# Substitutions at a nanobody's interface with an Ltp-like protein

The starting design was a 116-residue nanobody set against a largely helical site on its target, a putative host cell surface-exposed lipoprotein from Actinomycetota with an Ltp-like helix-turn-helix domain.

Target sequence: MKPSPSPTVKTTSVKPSVKPSPSPTVKPSVKPSVKPSPKIIVKKETLSQKNAVKAAENYIRIMPFSRDGLIKQLKYEGYSTADATYAVDKLKIDYNKQALKAAETYLDMMAFSRSGLIKQLKYEGYTTKQATYAVDKVGL

Starting nanobody: EVQLVESGGGLVQAGGSLGLSCSASGLLFSMYLMGWYRQAPGKQREFVARILSDIVIDYADTVKGRFTISRDNAKNTVYLQMNSLKPEDTAVYYCSSQLSRSLEYWGQGTLVTVSS

The predicted pose of the binder on its target:
Amino acid sequence: MKPSPSPTVKTTSVKPSVKPSPSPTVKPSVKPSVKPSPKIIVKKETLSQKNAVKAAENYIRIMPFSRDGLIKQLKYEGYSTADATYAVDKLKIDYNKQALKAAETYLDMMAFSRSGLIKQLKYEGYTTKQATYAVDKVGL
Amino acid sequence: EVQLVESGGGLVQAGGSLGLSCSASGLLFSMYLMGWYRQAPGKQREFVARILSDIVIDYADTVKGRFTISRDNAKNTVYLQMNSLKPEDTAVYYCSSQLSRSLEYWGQGTLVTVSS
Repeated sequence: MKPSPSPTVKTTSVKPSVKPSPSPTVKPSVKPSVKPSPKIIVKKETLSQKNAVKAAENYIRIMPFSRDGLIKQLKYEGYSTADATYAVDKLKIDYNKQALKAAETYLDMMAFSRSGLIKQLKYEGYTTKQATYAVDKVGL
Repeated sequence: EVQLVESGGGLVQAGGSLGLSCSASGLLFSMYLMGWYRQAPGKQREFVARILSDIVIDYADTVKGRFTISRDNAKNTVYLQMNSLKPEDTAVYYCSSQLSRSLEYWGQGTLVTVSS
């Protein structure tokens, strides 16, 4: 339904009672839908946004991602920056846990010093706090 | 889901150069450890080079200084530039992609023949 959040829709400030327009035909007692309609703040997801959310969920199920990395992955698939960002942020992903999973995967395949692993995680788009958390958790 | 396709193999004279590429499709592969391995007839497959990022690269001792691995994440492509080729570099070269210790993908291989 429509209830839109738009404030500018009331640019016409003319009230009927202030303009005595001789409009003799009154609208019969049509049931006014005076329900307090929700003001335009209703945020309805588009199909493209819903699809982006599903894609993001599938990607984090397969492997860990930083926020920026997941956005890039969705854009690689063809989602707009806006839809990718919306989807990734809607999921409320714990990027400390993502960074930890990434650190564990890297250490399983190769040796790293503490500073080297932090640098690699930041290269993949994790923040310094997320990378440091992950590297602390794996005991480096 | 990940598919790897090598190209660039062929016949080359000793001392020559050859560039291999490996195109990956599927996930954006910046997190993947990408590598090149080779197998000569009658021998076990051996490691050649691997790359995780511009700062995390390993080479086998037998190719250091002659081969260079690189990646272009925007194109999902990994390259192996081979210089100063020797007859013992003759092998089928395979591209590999590893997401974890238990998830690994391989290409079909491309033949490199180095004649003396």

All structures and binding outcomes here came from computation, not measurement. Numbering is sequential along each chain, and residues belong to the nanobody unless marked as the target's.

All three binding loops took part. In CDR1, Leu28 touched target Gln73, Met31 and Tyr32 met target Met63, and Leu33 lay against target Met109 and Met110. In CDR2, Arg50, Leu52 and Val56 gathered around target Met110, Ser53 hydrogen-bonded to target Gln120, and Ile55 rested on target Lys119. In CDR3, Gln98 touched target Met109, Leu99 met target Met63, and Arg101 formed a salt bridge with target Asp108.

## Valine 56 to threonine

Predicted affinity improved after changing valine 56 to threonine. Similar in shape to valine, threonine kept the contacts with target Met110 and Phe112 while adding a hydrogen bond to target Gln120, a plausible source of the gain. The nanobody shifted, bringing Ile55 against target Tyr123 and parting framework Asn76 from target Tyr76. This candidate became the running best.

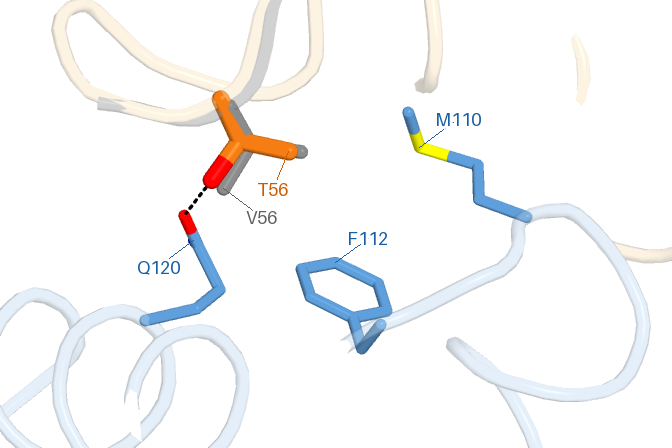
Valine 56 (gray, overlaid on the new pose) to threonine (orange), with target Met110, Phe112 and Gln120 (blue). Throughout, dashed lines are the polar contacts of just the one model drawn; the text follows the consensus of the predictions, so the two can differ.

## Arginine 101 to histidine

Modelled with the target, the arginine 101 to histidine candidate seemed a weaker binder. Histidine still touched target Asp108, but a backbone hydrogen bond to that residue disappeared. The pose also moved, placing Leu28 against target Phe65. Either the lost bond or the movement may have been responsible, and arginine stayed.

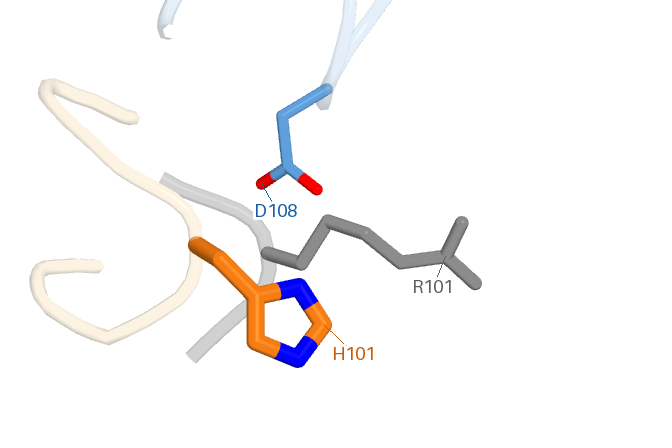
Arginine 101 to histidine, beside target Asp108.

## Serine 53 to threonine

Changing serine 53 to threonine sharply reduced predicted engagement relative to the running best. Serine had hydrogen-bonded to target Gln120 while lying against target Tyr123. The candidate could not be placed reliably, so its contacts were unknown, though the site may have lacked room for threonine's extra methyl group. Serine was retained.

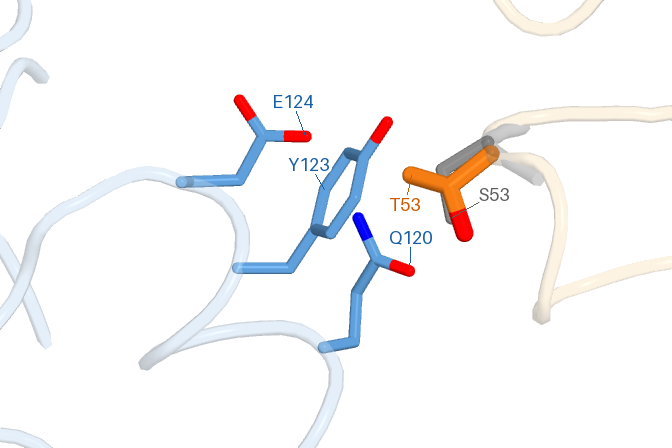
Serine 53 to threonine, overlaid on the earlier pose with target Gln120, Tyr123 and Glu124.

## Isoleucine 55 to methionine and threonine 56 to arginine

With isoleucine 55 changed to methionine and threonine 56 to arginine, the nanobody was expected to bind far less avidly. Ile55 had touched target Lys119 and Tyr123, and Thr56 had engaged target Met110, Phe112 and Gln120. No dependable arrangement emerged for their replacements. Long, flexible side chains perhaps fitted poorly where compact, branched ones had sat, but neither could be blamed alone. Both were dropped.

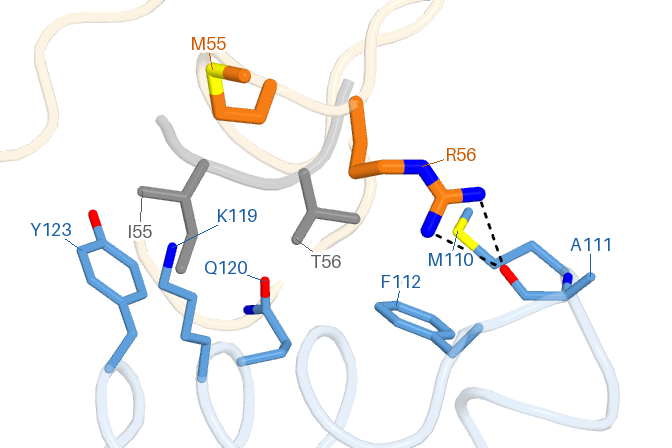
Isoleucine 55 to methionine and threonine 56 to arginine, with target Met110, Phe112, Lys119, Gln120 and Tyr123.

## Leucine 28 to methionine and serine 102 to asparagine

Computed affinity fell after changing leucine 28 to methionine and serine 102 to asparagine. In a shifted pose, methionine kept leucine's contacts with target Tyr59 and Met63 but exchanged target Ile62 and Gln73 for Phe65. Position 102 had no consistent contact in either form. Altered packing at 28 was a possible cause, though not an isolated one, and neither substitution was kept.

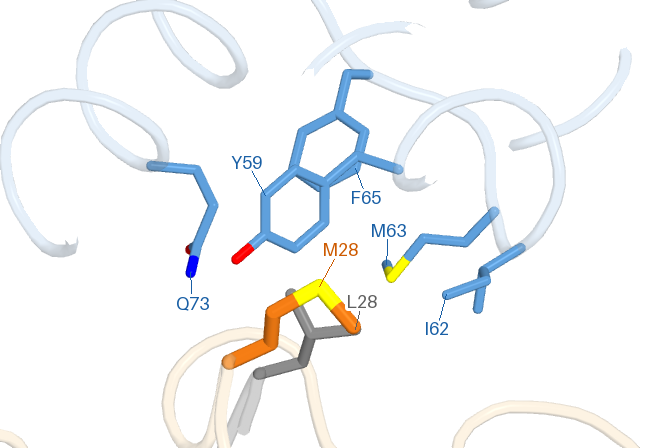
Leucine 28 to methionine, among target Tyr59, Ile62, Met63, Phe65 and Gln73.

## Methionine 31 to lysine

The methionine 31 to lysine candidate appeared a stronger binder in the modelled complex. Lysine preserved the contacts with target Met63 and Phe65, adding a hydrogen bond to the backbone of target Pro64 and a salt bridge to target Glu124. Its hydrocarbon stem apparently stood in for methionine while its charged tip found polar partners. The pose adjusted, Leu28 reached target Phe65, and Lys31 was carried forward.

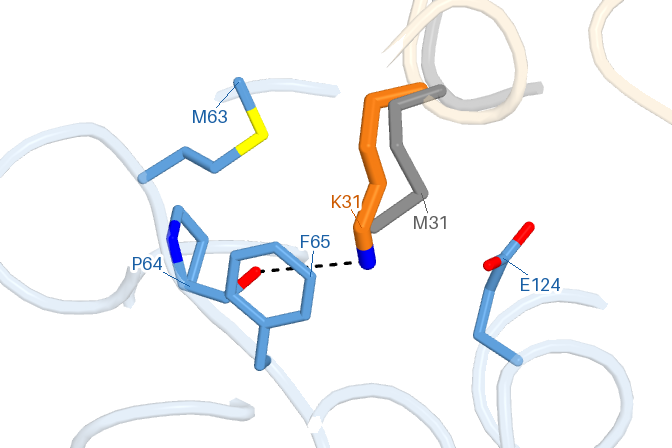
Methionine 31 to lysine, with target Met63, Pro64, Phe65 and Glu124.

## Isoleucine 55 to tryptophan

Changing isoleucine 55 to tryptophan left predicted engagement far below the running best. Isoleucine had rested against target Lys119 and Tyr123, whereas the candidate found no trustworthy pose. The large indole ring may have been too bulky there, although no contacts were available to confirm this. Isoleucine stayed.

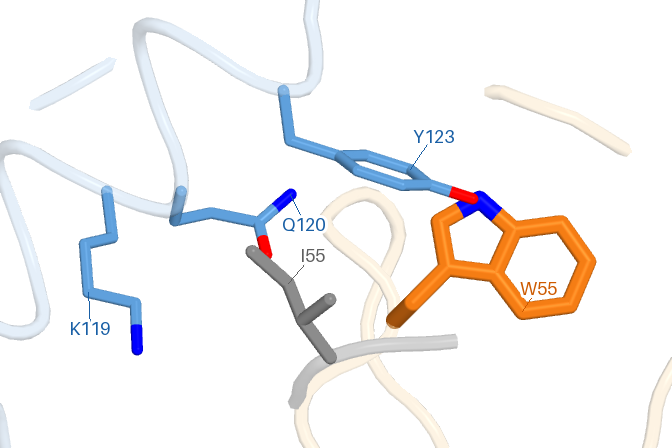
Isoleucine 55 to tryptophan, overlaid on the earlier pose with target Lys119, Gln120 and Tyr123.

## Leucine 99 to tyrosine

With leucine 99 changed to tyrosine, the nanobody was predicted to bind more avidly. This CDR3 position kept its contact with target Met63 and now reached target Thr105, suggesting that the ring spanned more surface. Tyr32 regained contact with target Met63, while Lys31 lost its salt bridge to target Glu124, which therefore seemed dispensable. Tyr99 joined the running best.

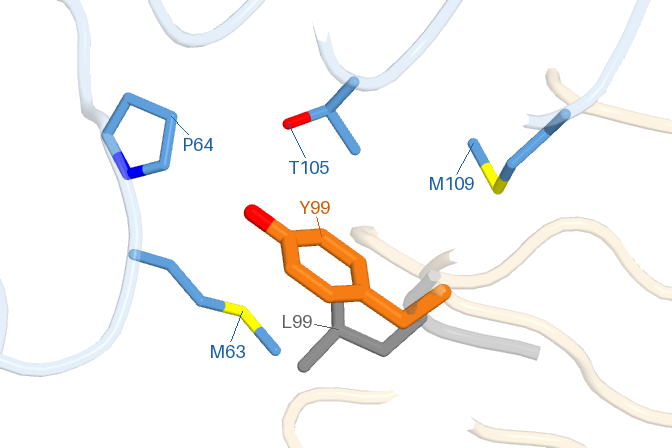
Leucine 99 to tyrosine, with target Met63, Pro64, Thr105 and Met109.

## Serine 53 to tyrosine and aspartate 54 to leucine

Predicted affinity dropped steeply after changing serine 53 to tyrosine and aspartate 54 to leucine. Position 53 still touched target Tyr123 but lost its hydrogen bond to target Gln120, and leucine could not replace aspartate's bond to target Tyr123.

As the nanobody moved, Ser30 gained contacts with target Gln120 and Tyr123, and Lys31 with target Tyr106. However, Leu28 left target Tyr59 and Met63, and Tyr32 also left that methionine. The new contacts apparently could not offset the losses, and the pair was discarded.

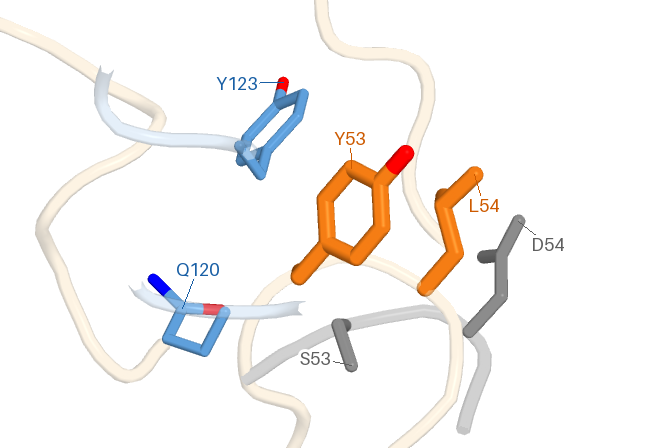
Serine 53 to tyrosine and aspartate 54 to leucine, with the old binder overlaid on the new pose beside target Gln120 and Tyr123.

## Aspartate 54 to glutamate and glutamate 104 to arginine

The candidate combining aspartate 54 to glutamate with glutamate 104 to arginine was modelled as a stronger binder. One methylene longer than aspartate, Glu54 kept the hydrogen bond to target Tyr123 and also lay against that residue. Position 104 made no lasting contact before or after, but its charge reversal could have acted indirectly, so the credit could not be divided. Both were carried forward.

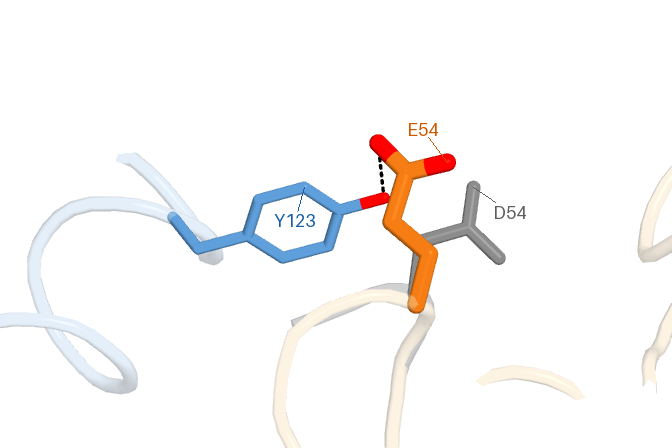
Aspartate 54 to glutamate, beside target Tyr123.

## Serine 53 to aspartate

Changing serine 53 to aspartate greatly reduced computed engagement. Aspartate only grazed target Gln120, losing serine's hydrogen bond there and its contact with target Tyr123. The pose shifted, and Leu52 parted from target Met110. A charged carboxylate seemed a poor replacement for a small neutral hydroxyl, and the running best stood.

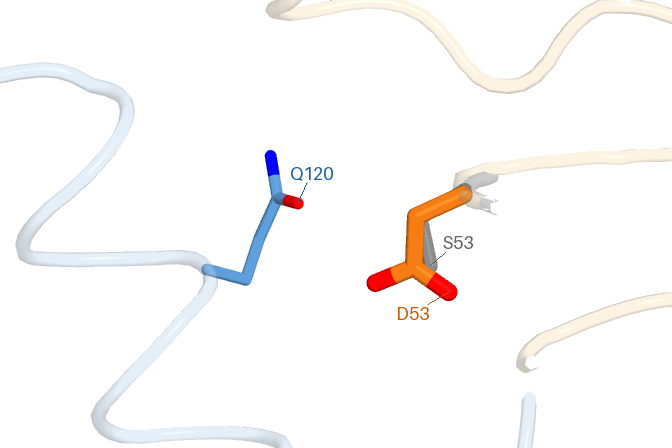
Serine 53 to aspartate near target Gln120, with the old binder overlaid on the new pose.

## Leucine 28 to isoleucine and serine 100 to glycine

With leucine 28 changed to isoleucine and serine 100 to glycine, the nanobody was expected to bind more tightly. Isoleucine touched target Tyr59 and Met63, just as leucine had. Glycine, like serine, only brushed target Asp108 and Met109, adding a faint contact with target Thr105. These small differences did not explain the gain. Both substitutions entered the running best.

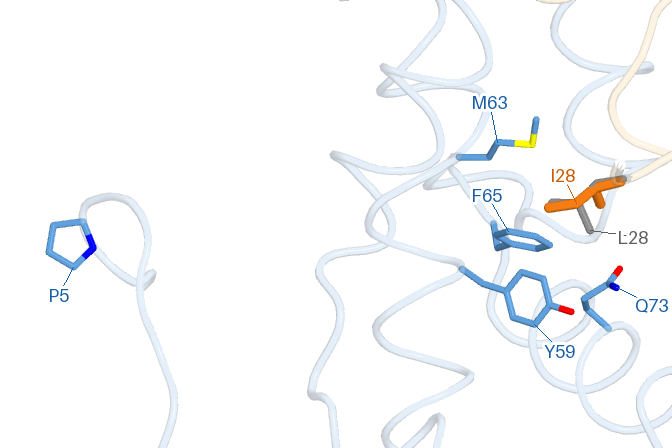
Leucine 28 to isoleucine, with target Tyr59, Met63, Phe65 and Gln73.

## Leucine 52 to proline and tyrosine 99 to leucine

Modelled affinity was much lower after changing leucine 52 to proline and tyrosine 99 to leucine. Proline kept the contact with target Tyr106 but traded target Gln120 for Met110, while Leu99 held target Met63 and lost Thr105.

Elsewhere, Ile55 gained target Gln120, but Tyr32 left target Met63, Ser53 left target Tyr123, and Arg50 lost its hydrogen bond to the backbone of target Met109. Proline's rigid ring may have distorted CDR2, compounding the reversal of an earlier gain. Neither substitution was kept.

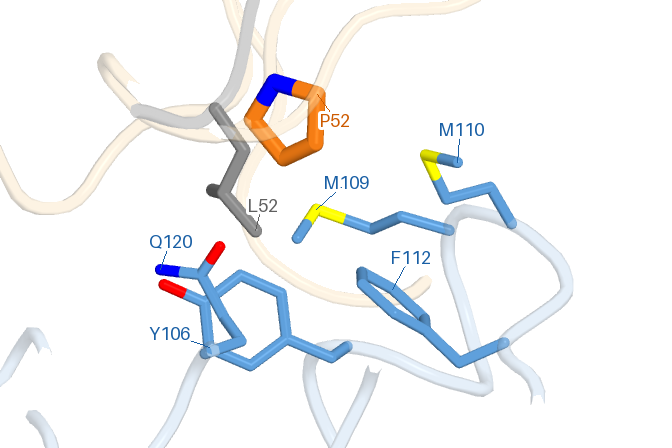
Leucine 52 to proline, with target Tyr106, Met109, Met110, Phe112 and Gln120.

## Arginine 101 to valine

In the modelled complex, the arginine 101 to valine candidate seemed about as good a binder as the running best. Valine touched target Asp108 without forming arginine's salt bridge, suggesting that the charge pair contributed little overall. With no clear gain, arginine remained.

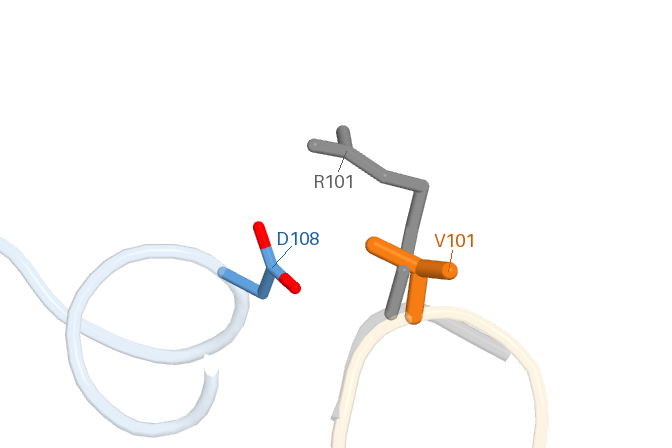
Arginine 101 to valine, beside target Asp108.

## Tyrosine 99 to arginine

Changing tyrosine 99 to arginine reduced predicted engagement. Arginine reached the same target residues, Met63 and Thr105, but Tyr32 lost its contact with target Met63. An aromatic ring may have supported this cluster better than a flexible, charged chain. Tyrosine was retained.

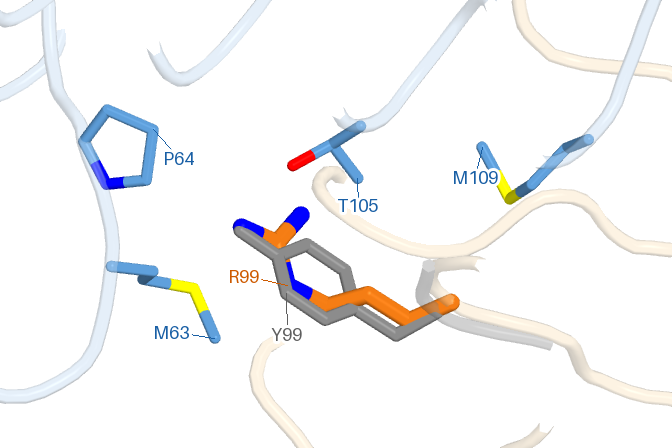
Tyrosine 99 to arginine, with target Met63, Pro64, Thr105 and Met109.

## The final design and what the target favored

The overall best design carried Ile28, Lys31, Glu54, Thr56, Tyr99, Gly100 and Arg104. It was predicted to bind far better than the start, with a confidently modelled interface.

Final sequence: EVQLVESGGGLVQAGGSLGLSCSASGLIFSKYLMGWYRQAPGKQREFVARILSEITIDYADTVKGRFTISRDNAKNTVYLQMNSLKPEDTAVYYCSSQYGRSLRYWGQGTLVTVSS

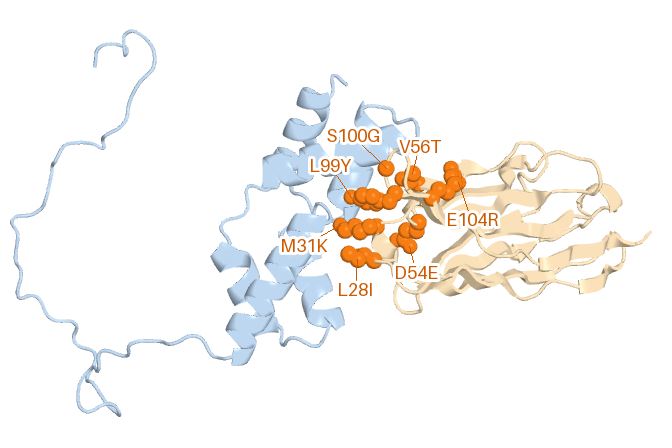
The final complex, with the target pale blue, the nanobody pale orange and the substituted side chains as orange spheres.

The predictions favored covering two methionine-centred patches. Around target Met63, they preferred a branched hydrophobic residue at 28, a lysine able to pack and hydrogen-bond at 31, and tyrosine at 99 alongside Tyr32. Target Met109 and Met110 were covered by Leu33, Arg50, Thr56 and Gln98. At 101, positive charge appeared optional, although histidine fared worse.

Near target Gln120 and Tyr123, the predictions favored closely fitting hydrogen-bond partners in CDR2: serine at 53, an acidic residue at 54 and threonine at 56, supported by aliphatic Leu52 and Ile55. Every large predicted loss involved this loop. The substitutions to avoid were any of those tried at Ser53, tryptophan at 55 and, on the weaker evidence of paired changes, proline at 52, leucine at 54 or long side chains at 55 and 56.